# Substitutions in a nanobody directed against FlgN

A phenylalanine of the target protein, FlgN, stood out at the largely helical binding site because its backbone hydrogen-bonded directly to that of the starting nanobody. All structures and binding effects described here were computed, and only experiments could confirm them.

Target sequence: MNEFQEAIQKMILLFRDLTAIESKMLEAAREKRIGLLENYMTKEQAFIMQLKALEREKDKAQTEAGYQKMSFREILEVLSEEKRGRFLPLFRELSREVQMFQETHEDLTMIVTVNLRQINKRLDGTEGYISRRV

Starting binder: QVQLQESGGGLVQAGGSLRLSCAASRSLSGLSSTNWYRQPPGMQRELVATIKSDGSTNYADSVKGRFTISRDRARNTVYLQMNSLKPEDTGVYYCNAVREGLYGGDAFNYWGQGTQVTVSS

Structure prediction before any mutation:
């Protein structure tokens, strides 16, 4: 249970980092600063590796807590009132951070697709992984 | 954050037509569906039409054959063409956009403020 809570908290922070780096990439792309954009893409690869590992950590901790394959809503329904009070804000926060990242990533993909062919090839690898998150 | 702005509502006689527009502040490409709901006077909000990301559509039985949902991805706009309008179509029409939840999270819903449609006999 503590490991599951910790995994959710780590995911919240990681998505904030992903949104922050992609926001910088978006700014660099709009200003057509290609070298800067490529530097941010390289740094983002480390965050993507962390996300892959953290998804596995979250799935393991969720299973060990007894919530294998359960949605956040299903988990909240079986939690005690005390645990529900702790987890509801965390689930809401994670959902909000993921949605913010998705929107930032969509904006970045749009501007890079239209204007920056060279960068498109590097971004396609990252987008494939992110687009498959379920 | 997606902001949705409806337009095109108004007063129309029975048998007439209206076209509602829903302009999104962002690309529609990340959404799992966009929808039109309506709230008749004194009643609960009800789903009228859906267009999914793959282009497939669904309609409430009460509007099939009369209403058509469509979208223009270039303009980030979803439309509801309403033909053969009846007094029972009167209500506030709301645009809704849905983003699928990840990691077990719930879907995220965005709503417009609504546009009034009044069908007189």
């Amino acid at each position: 249970m503590n490991e599951f809570q910790e995994a959710i908290q780590k995911m919240i922070l990681l998505f904030r980092d992903l949104t922050a780096i992609e926001s910088k990439m978006l700014e660099a792309a709009r200003e057509k600063r290609i070298g800067l954009l490529e530097n941010y893409m390289t740094k983002e690869q480390a965050f993507i590796m962390q996300l892959k590992a953290l998804e596995r950590e979250k799935d393991k901790a969720q299973t060990e807590a007894g919530y294998q394959k359960m949605s956040f809503r299903e988990i909240l329904e079986v939690l005690s009132e005390e645990k529900r009070g702790r987890f509801l804000p965390l689930f809401r926060e994670l959902s909000r951070e993921v949605q913010m990242f998705q929107e930032t990533h969509e904006d970045l993909t749009m501007i890079v697709t239209v204007n920056l062919r060279q960068i498109n090839k590097r971004l396609d690898g990252t987008e494939g992984y992110i687009s498959r998150r379920v | 954050q997606v902001q949705l702005q409806e337009s095109g509502g108004g007063l129309v006689q029975a048998g007439g037509s209206l076209r509602l527009s829903c302009a999104a502040s962002r690309s529609l490409s990340g959404l799992s569906s966009t929808n039109w709901y309506r709230q008749p006077p004194g009643m609960q909000r009800e789903l009228v039409a859906t267009i999914k990301s793959d282009g497939s559509t669904n309609y409430a039985d009460s509007v099939k054959g009369r209403f058509t949902i469509s979208r223009d991805r270039a303009r980030n706009t979803v439309y509801l063409q309403m033909n053969s309008l009846k007094p029972e179509d009167t209500g506030v029409y709301y645009c809704n956009a849905v983003r699928e939840g990840l990691y077990g999270g719930d879907a995220f819903n965005y709503w417009g403020q609504g546009t009034q449609v009044t069908v007189s006999s």

Residues were numbered sequentially along each chain, without an antibody numbering scheme. The binder's CDR3 loop supplied most of the starting interface, while its framework residue Q1 met target E103 and its CDR1 residue R26 paired with target E103 and D107. Each variant was made from the best binder so far, called the template.

## 1. G101A + Y103I

In CDR3, binder G101 had no stable contact, whereas Y103 lay against target M11, F15, E55 and V98 and hydrogen-bonded to E55. With both substitutions, the complex was predicted to be far less stable. No reliable binding geometry emerged. Loss of the tyrosine's ring and hydroxyl was a plausible cause, although this pair could not establish it.

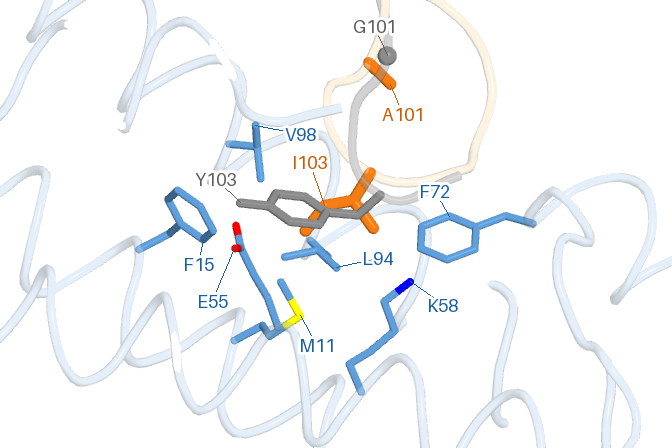
G101A + Y103I overlaid on the template's pose, with old side chains gray, new ones orange, and target residues including M11, F15, E55 and V98 blue. In every panel, a dashed line is a polar contact in that particular model; the text counts only contacts that most of the models share.

## 2. Y103D + G105N

Aspartate replaced binder Y103 beside target M11, F15, E55 and V98, and asparagine replaced G105, a CDR3 residue that grazed target F72 and S95. The pair was computed to be highly unfavorable for binding. Its contacts were uncertain, but a carboxylate would probably fit poorly among nonpolar side chains and next to a glutamate.

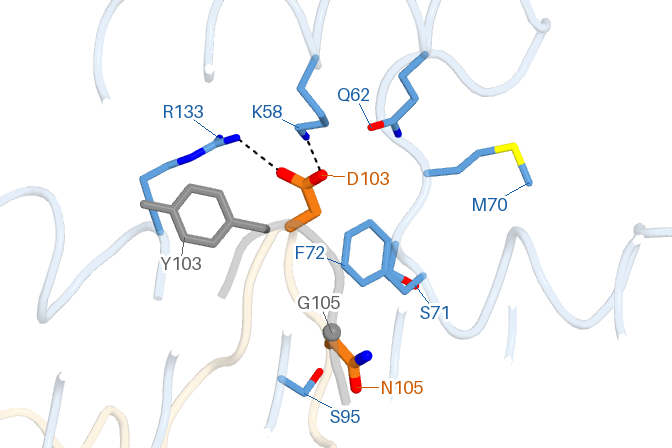
Y103D + G105N, shown with target K58, Q62, F72 and S95.

## 3. Y103I

Isoleucine was introduced alone, removing the binder tyrosine that contacted target M11, F15, E55 and V98. This variant was predicted to bind much more loosely than the template. It could not be placed with confidence. Y103I was thus damaging by itself in this background, perhaps because isoleucine is smaller and its side chain cannot hydrogen-bond to target E55.

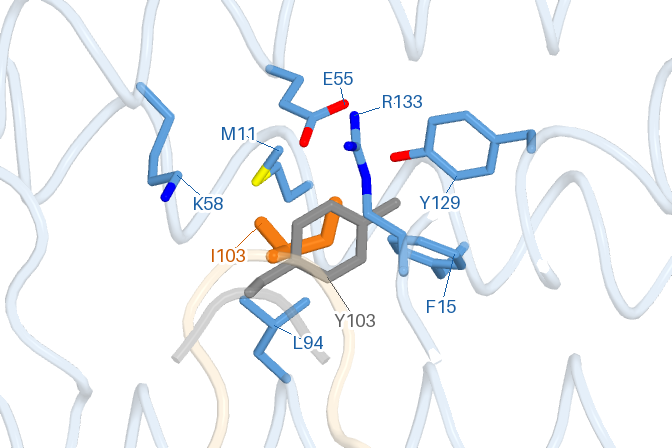
Y103I, shown with target M11, F15, E55 and L94.

## 4. G30N + R99K + Y103L + G104E

Binder G30, in CDR1, brushed target E106. In CDR3, R99 lay against target Q102 and formed a salt bridge with E106, Y103 occupied the patch around target F15, and G104 made the backbone hydrogen bond to target F72. For this combination, predicted binding was far lower. No dependable structure was obtained, and the effects of disturbing several contacts at once could not be separated.

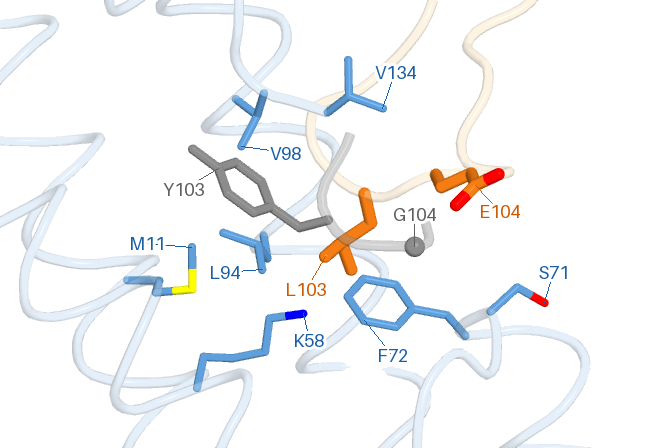
Y103L + G104E superimposed on the template's pose, with target M11, K58, F72 and L94.

## 5. S27G + Y103N

Binder S27, in CDR1, made only marginal contact with target M110, while Y103 engaged target M11, F15, E55 and V98. The computed verdict was that binding worsened greatly. The new contacts were unresolved. Small, polar asparagine probably covered the nonpolar patch poorly, though added flexibility from glycine could also have mattered.

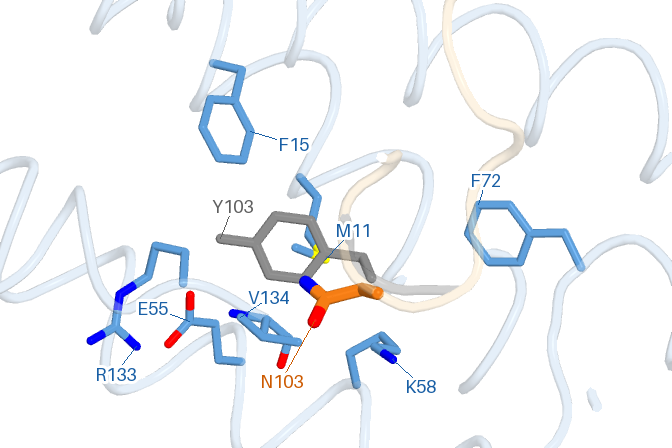
Y103N overlaid on the template's pose, with target M11, F15, E55 and F72.

## 6. Y103T + G104Y

This variant altered both binder Y103, seated against target M11, F15, E55 and V98, and G104, the backbone partner of target F72. The change was predicted to hurt binding severely. No trustworthy arrangement was found. A tyrosine one position along apparently did not stand in for the original, and it may have restricted a backbone shape that glycine allowed.

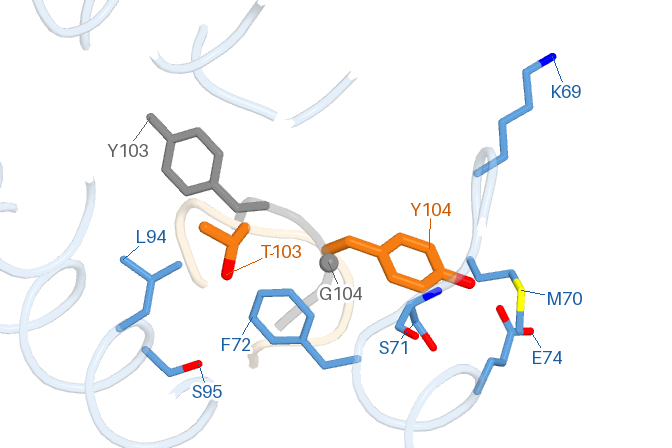
Y103T + G104Y superimposed on the template's pose, with target S71, F72, L94 and S95.

## 7. R99K

Lysine replaced binder R99, which rested on target Q102 and paired with target E106. With this substitution, the complex was expected to be less stable. The binder's position became uncertain. Since the positive charge was retained, arginine's longer reach or broader hydrogen-bonding group may have mattered in this template.

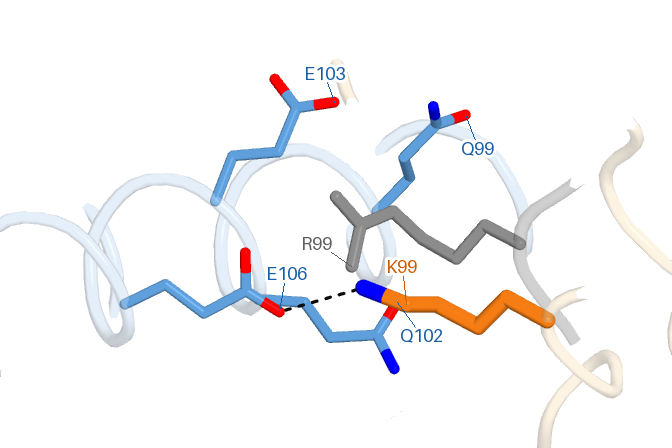
R99K, shown with target Q99, Q102, E103 and E106.

## 8. S27R + R99G + D106N + Y110L

Binder S27 grazed target M110, and binder R99 contacted target Q102 and E106. Further along CDR3, D106 formed a salt bridge with target R73, and Y110 hydrogen-bonded to target Q99. The set was predicted to be strongly unfavorable for binding. No reliable complex resulted. Removing the groups behind these polar interactions was a likely cause, but no single substitution could be blamed.

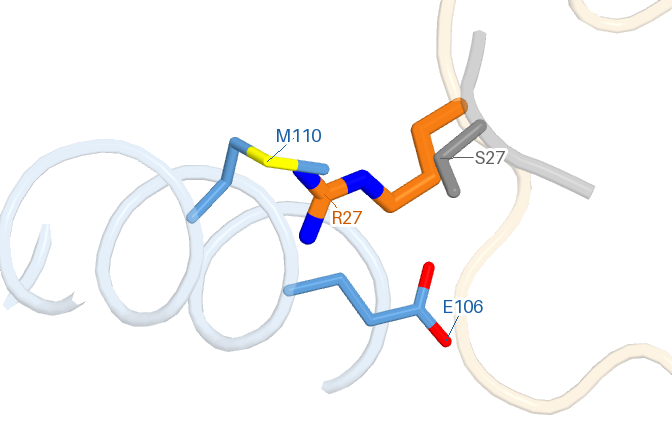
S27R overlaid on the template's pose, with target E106 and M110.

## 9. E100K + Y103I

Binder E100, in CDR3, lightly touched target Q102, and Y103 still contacted target M11, F15, E55 and V98. This variant was predicted to bind more tightly, and it became the template.

Binder K100 made a backbone hydrogen bond to target Q102 and rested against V134. Binder I103 kept the tyrosine's packing partners and added target F72, without the hydrogen bond to E55. Its neighbor L102 gained contacts with target F15 and F101 and a backbone hydrogen bond to Q102. Comparison with variant 3 showed that E100K made the difference when isoleucine was present, possibly because the charge reversal let the loop settle more closely.

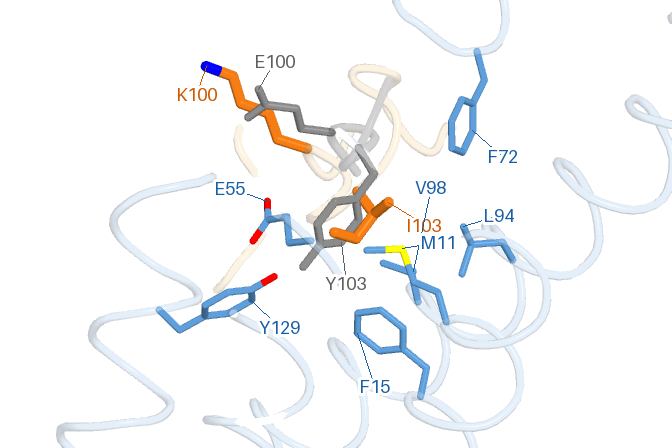
E100K + Y103I, shown with target M11, F15, E55, F72 and V98.

## 10. S29Y + G104F + F108Y + Y110L

Binder S29, in CDR1, skimmed target E106 and M110. In CDR3, G104 bonded to the backbone of target F72, F108 covered target S95, V98 and Q99, and Y110 touched and hydrogen-bonded to target Q99. For these substitutions together, modelled binding was much lower. The binder could not be positioned reliably. Crowding at binder position 104 and loss of the Y110 hydroxyl were both possible contributors.

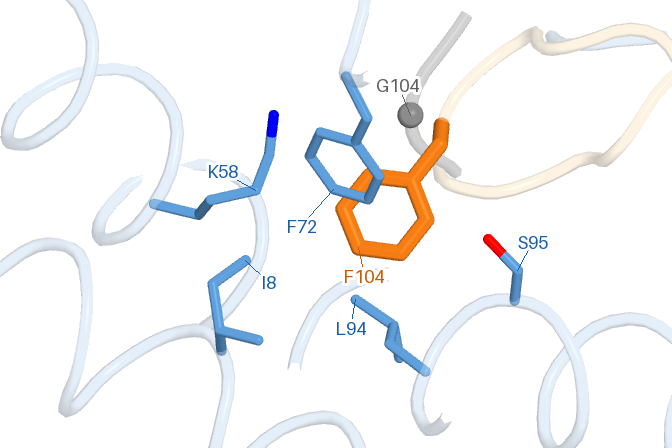
G104F superimposed on the template's pose, with target I8, K58, F72 and L94.

## 11. S27Y + F108W

Larger aromatic residues replaced binder S27, at the edge of target M110, and F108, which lay on target S95, V98 and Q99. The computed verdict was that binding worsened.

Binder W108 had no persistent contact. Binder Y27, R26 and S29 all engaged target E106, but R26 lost its salt bridge to target E103, K100 its hydrogen bond to target Q102, and L102 its contact with target F15. Tryptophan may have been too bulky, or the rearranged CDR1 may have unseated CDR3.

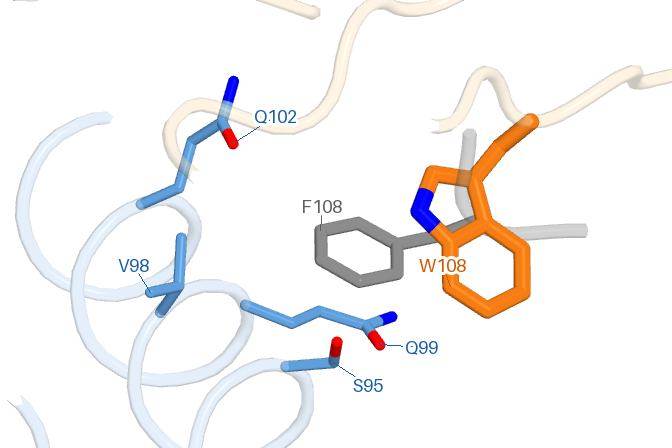
F108W, shown with target S95, V98, Q99 and Q102.

## 12. G101A

Binder G101 made only glancing contact with target Q102, R133 and V134. The change to alanine was predicted to help binding and was carried forward. Binder A101 merely brushed target Q102 and V134, so contacts did not explain the gain. Alanine may have steadied the loop in this template, although it had not rescued Y103I in variant 1.

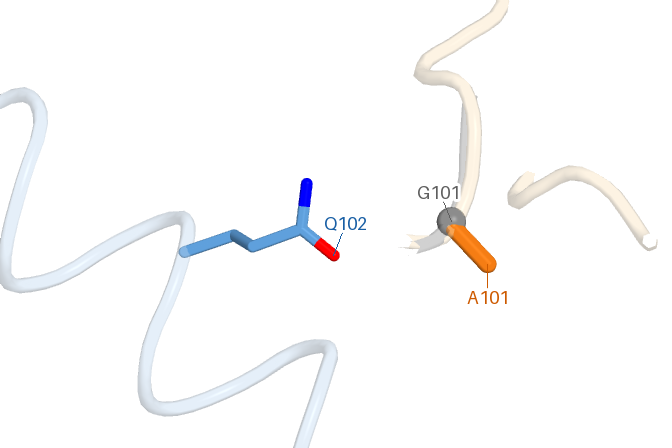
G101A, shown with target Q102.

## 13. L102R + G105K

Binder L102 was now surrounded by target F15, F101, Q102, Y129, I130 and R133, with a backbone hydrogen bond to Q102, while binder G105 grazed target S71. With both positions made basic, the complex was predicted to be far less stable. No credible placement emerged. Arginine probably suited the largely nonpolar pocket poorly, especially beside target R133, but the lysine could have shared responsibility.

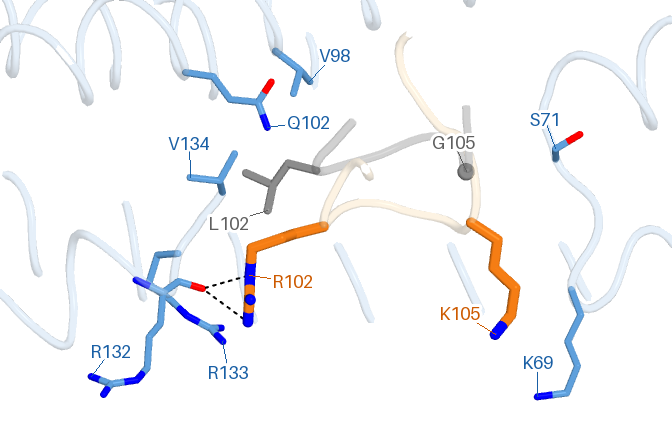
L102R + G105K, shown with target S71, V98, Q102 and R133.

## 14. K100F + A101L

Binder K100 hydrogen-bonded through its backbone to target Q102 and leaned on V134, and binder A101 lightly touched both. The substitutions were computed to be very unfavorable for binding. The resulting contacts could not be assigned. Adjacent bulky side chains may have distorted the loop, or the lost positive charge may have been important.

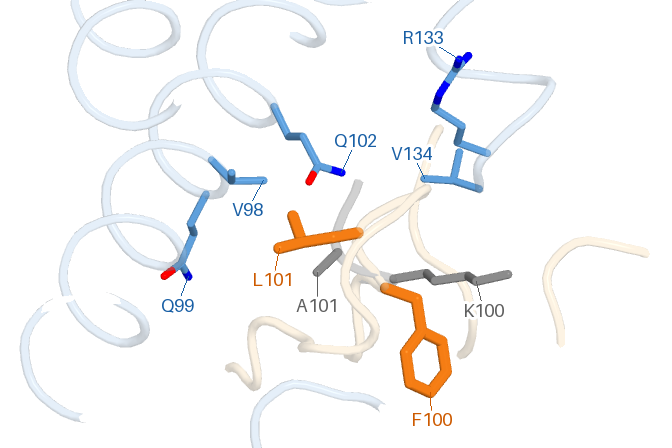
K100F + A101L overlaid on the template's pose, with target Q102, R133 and V134.

## 15. G104N

Asparagine replaced binder G104, whose backbone bonded to that of target F72. This variant was expected to bind more loosely than the template.

Binder N104 hydrogen-bonded to target K58, Q62 and the backbone of M70, and lay against F72. Binder L102 and I103 also reached target V98 and L94, respectively. However, I103 left target M11 and E55, and binder R99 left target Q102. The new bonds apparently did not repay the shift in the loop's packing.

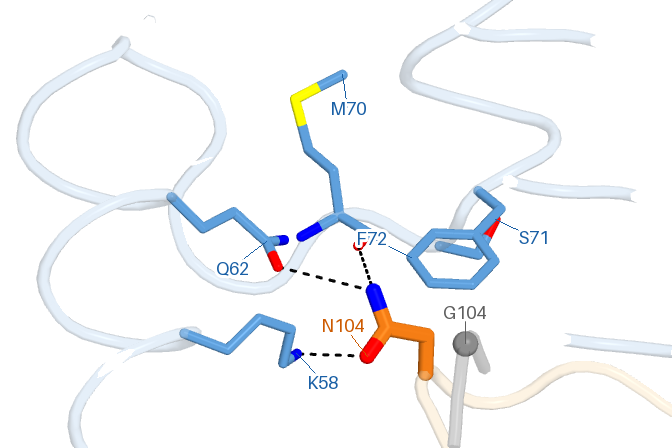
G104N, shown with target K58, Q62, M70 and F72.

## 16. G30V + T34M + R99K + G105V

In CDR1, binder G30 grazed target E106, and T34 had no stable contact. In CDR3, R99 by now only rested on target Q102, and G105 brushed target S71. For this combination, predicted binding was higher, and all four substitutions were retained.

Binder V105 nestled against target F72, L94, S95 and V98. Target E106 gained packing from binder V30 and salt bridges from K99 and R26, while binder M34 made no lasting contact. Binder I103 added target L94 and a backbone hydrogen bond to target K58. Lost were the hydrogen bonds from binder G104 to target F72 and from binder Y110 to target E103, and the contact of binder F108 with target S95. Added nonpolar packing and charge pairing plausibly outweighed these losses, but credit could not be divided, and R99K alone had been unfavorable in the starting binder.

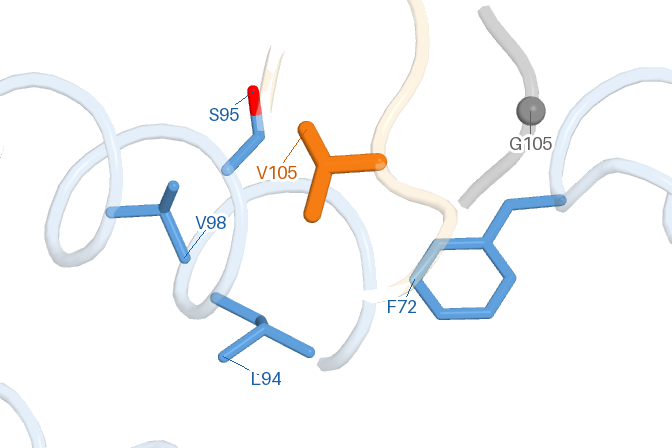
G105V, with the previous binder overlaid on the new pose beside target F72, L94, S95 and V98.

## The resulting design and the target's preferences

Variant 16 was the best overall. It carried G30V + T34M + R99K + E100K + G101A + Y103I + G105V, had a confidently modelled interface, and was predicted to bind far better than the starting nanobody.

Final binder: QVQLQESGGGLVQAGGSLRLSCAASRSLSVLSSMNWYRQPPGMQRELVATIKSDGSTNYADSVKGRFTISRDRARNTVYLQMNSLKPEDTGVYYCNAVKKALIGVDAFNYWGQGTQVTVSS

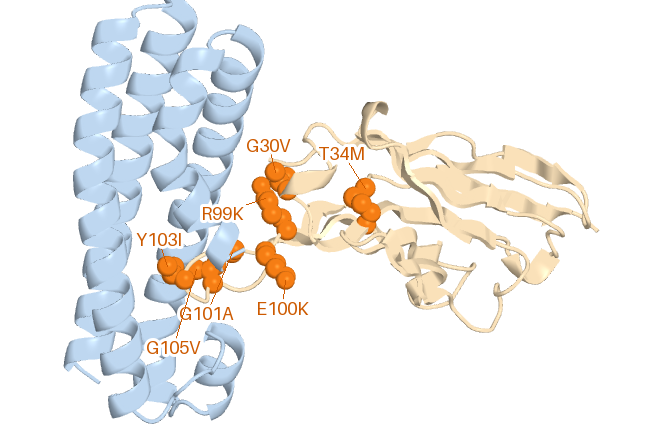
The final complex, with the target pale blue, the binder pale orange, and side chains that differ from the start as orange spheres.

The predictions favored a nonpolar center in the binder's CDR3: leucine at 102 among target F15, F101, Y129 and I130, isoleucine at 103 against target M11, F15 and F72, valine at 105 beside target L94, and phenylalanine at 108 on target V98 and Q99. Isoleucine was favored only alongside lysine at binder position 100. Small residues, alanine at 101 and glycine at 104, fared best beside these anchors.

Around this center, the favored design matched the target's polar groups. Binder R26 and K99 faced the acidic patch of target E106 and D107, binder D106 paired with target R73, and binder Y110 hydrogen-bonded to target Q99.

The predictions disfavored variants with charged or small polar residues at binder positions 102, 103 and 105, bulky nonpolar residues at 100 and 101, or larger rings at 108, although these were tested only in combinations. Every variant that replaced binder G104 also lost predicted affinity, even the one seen to add hydrogen bonds.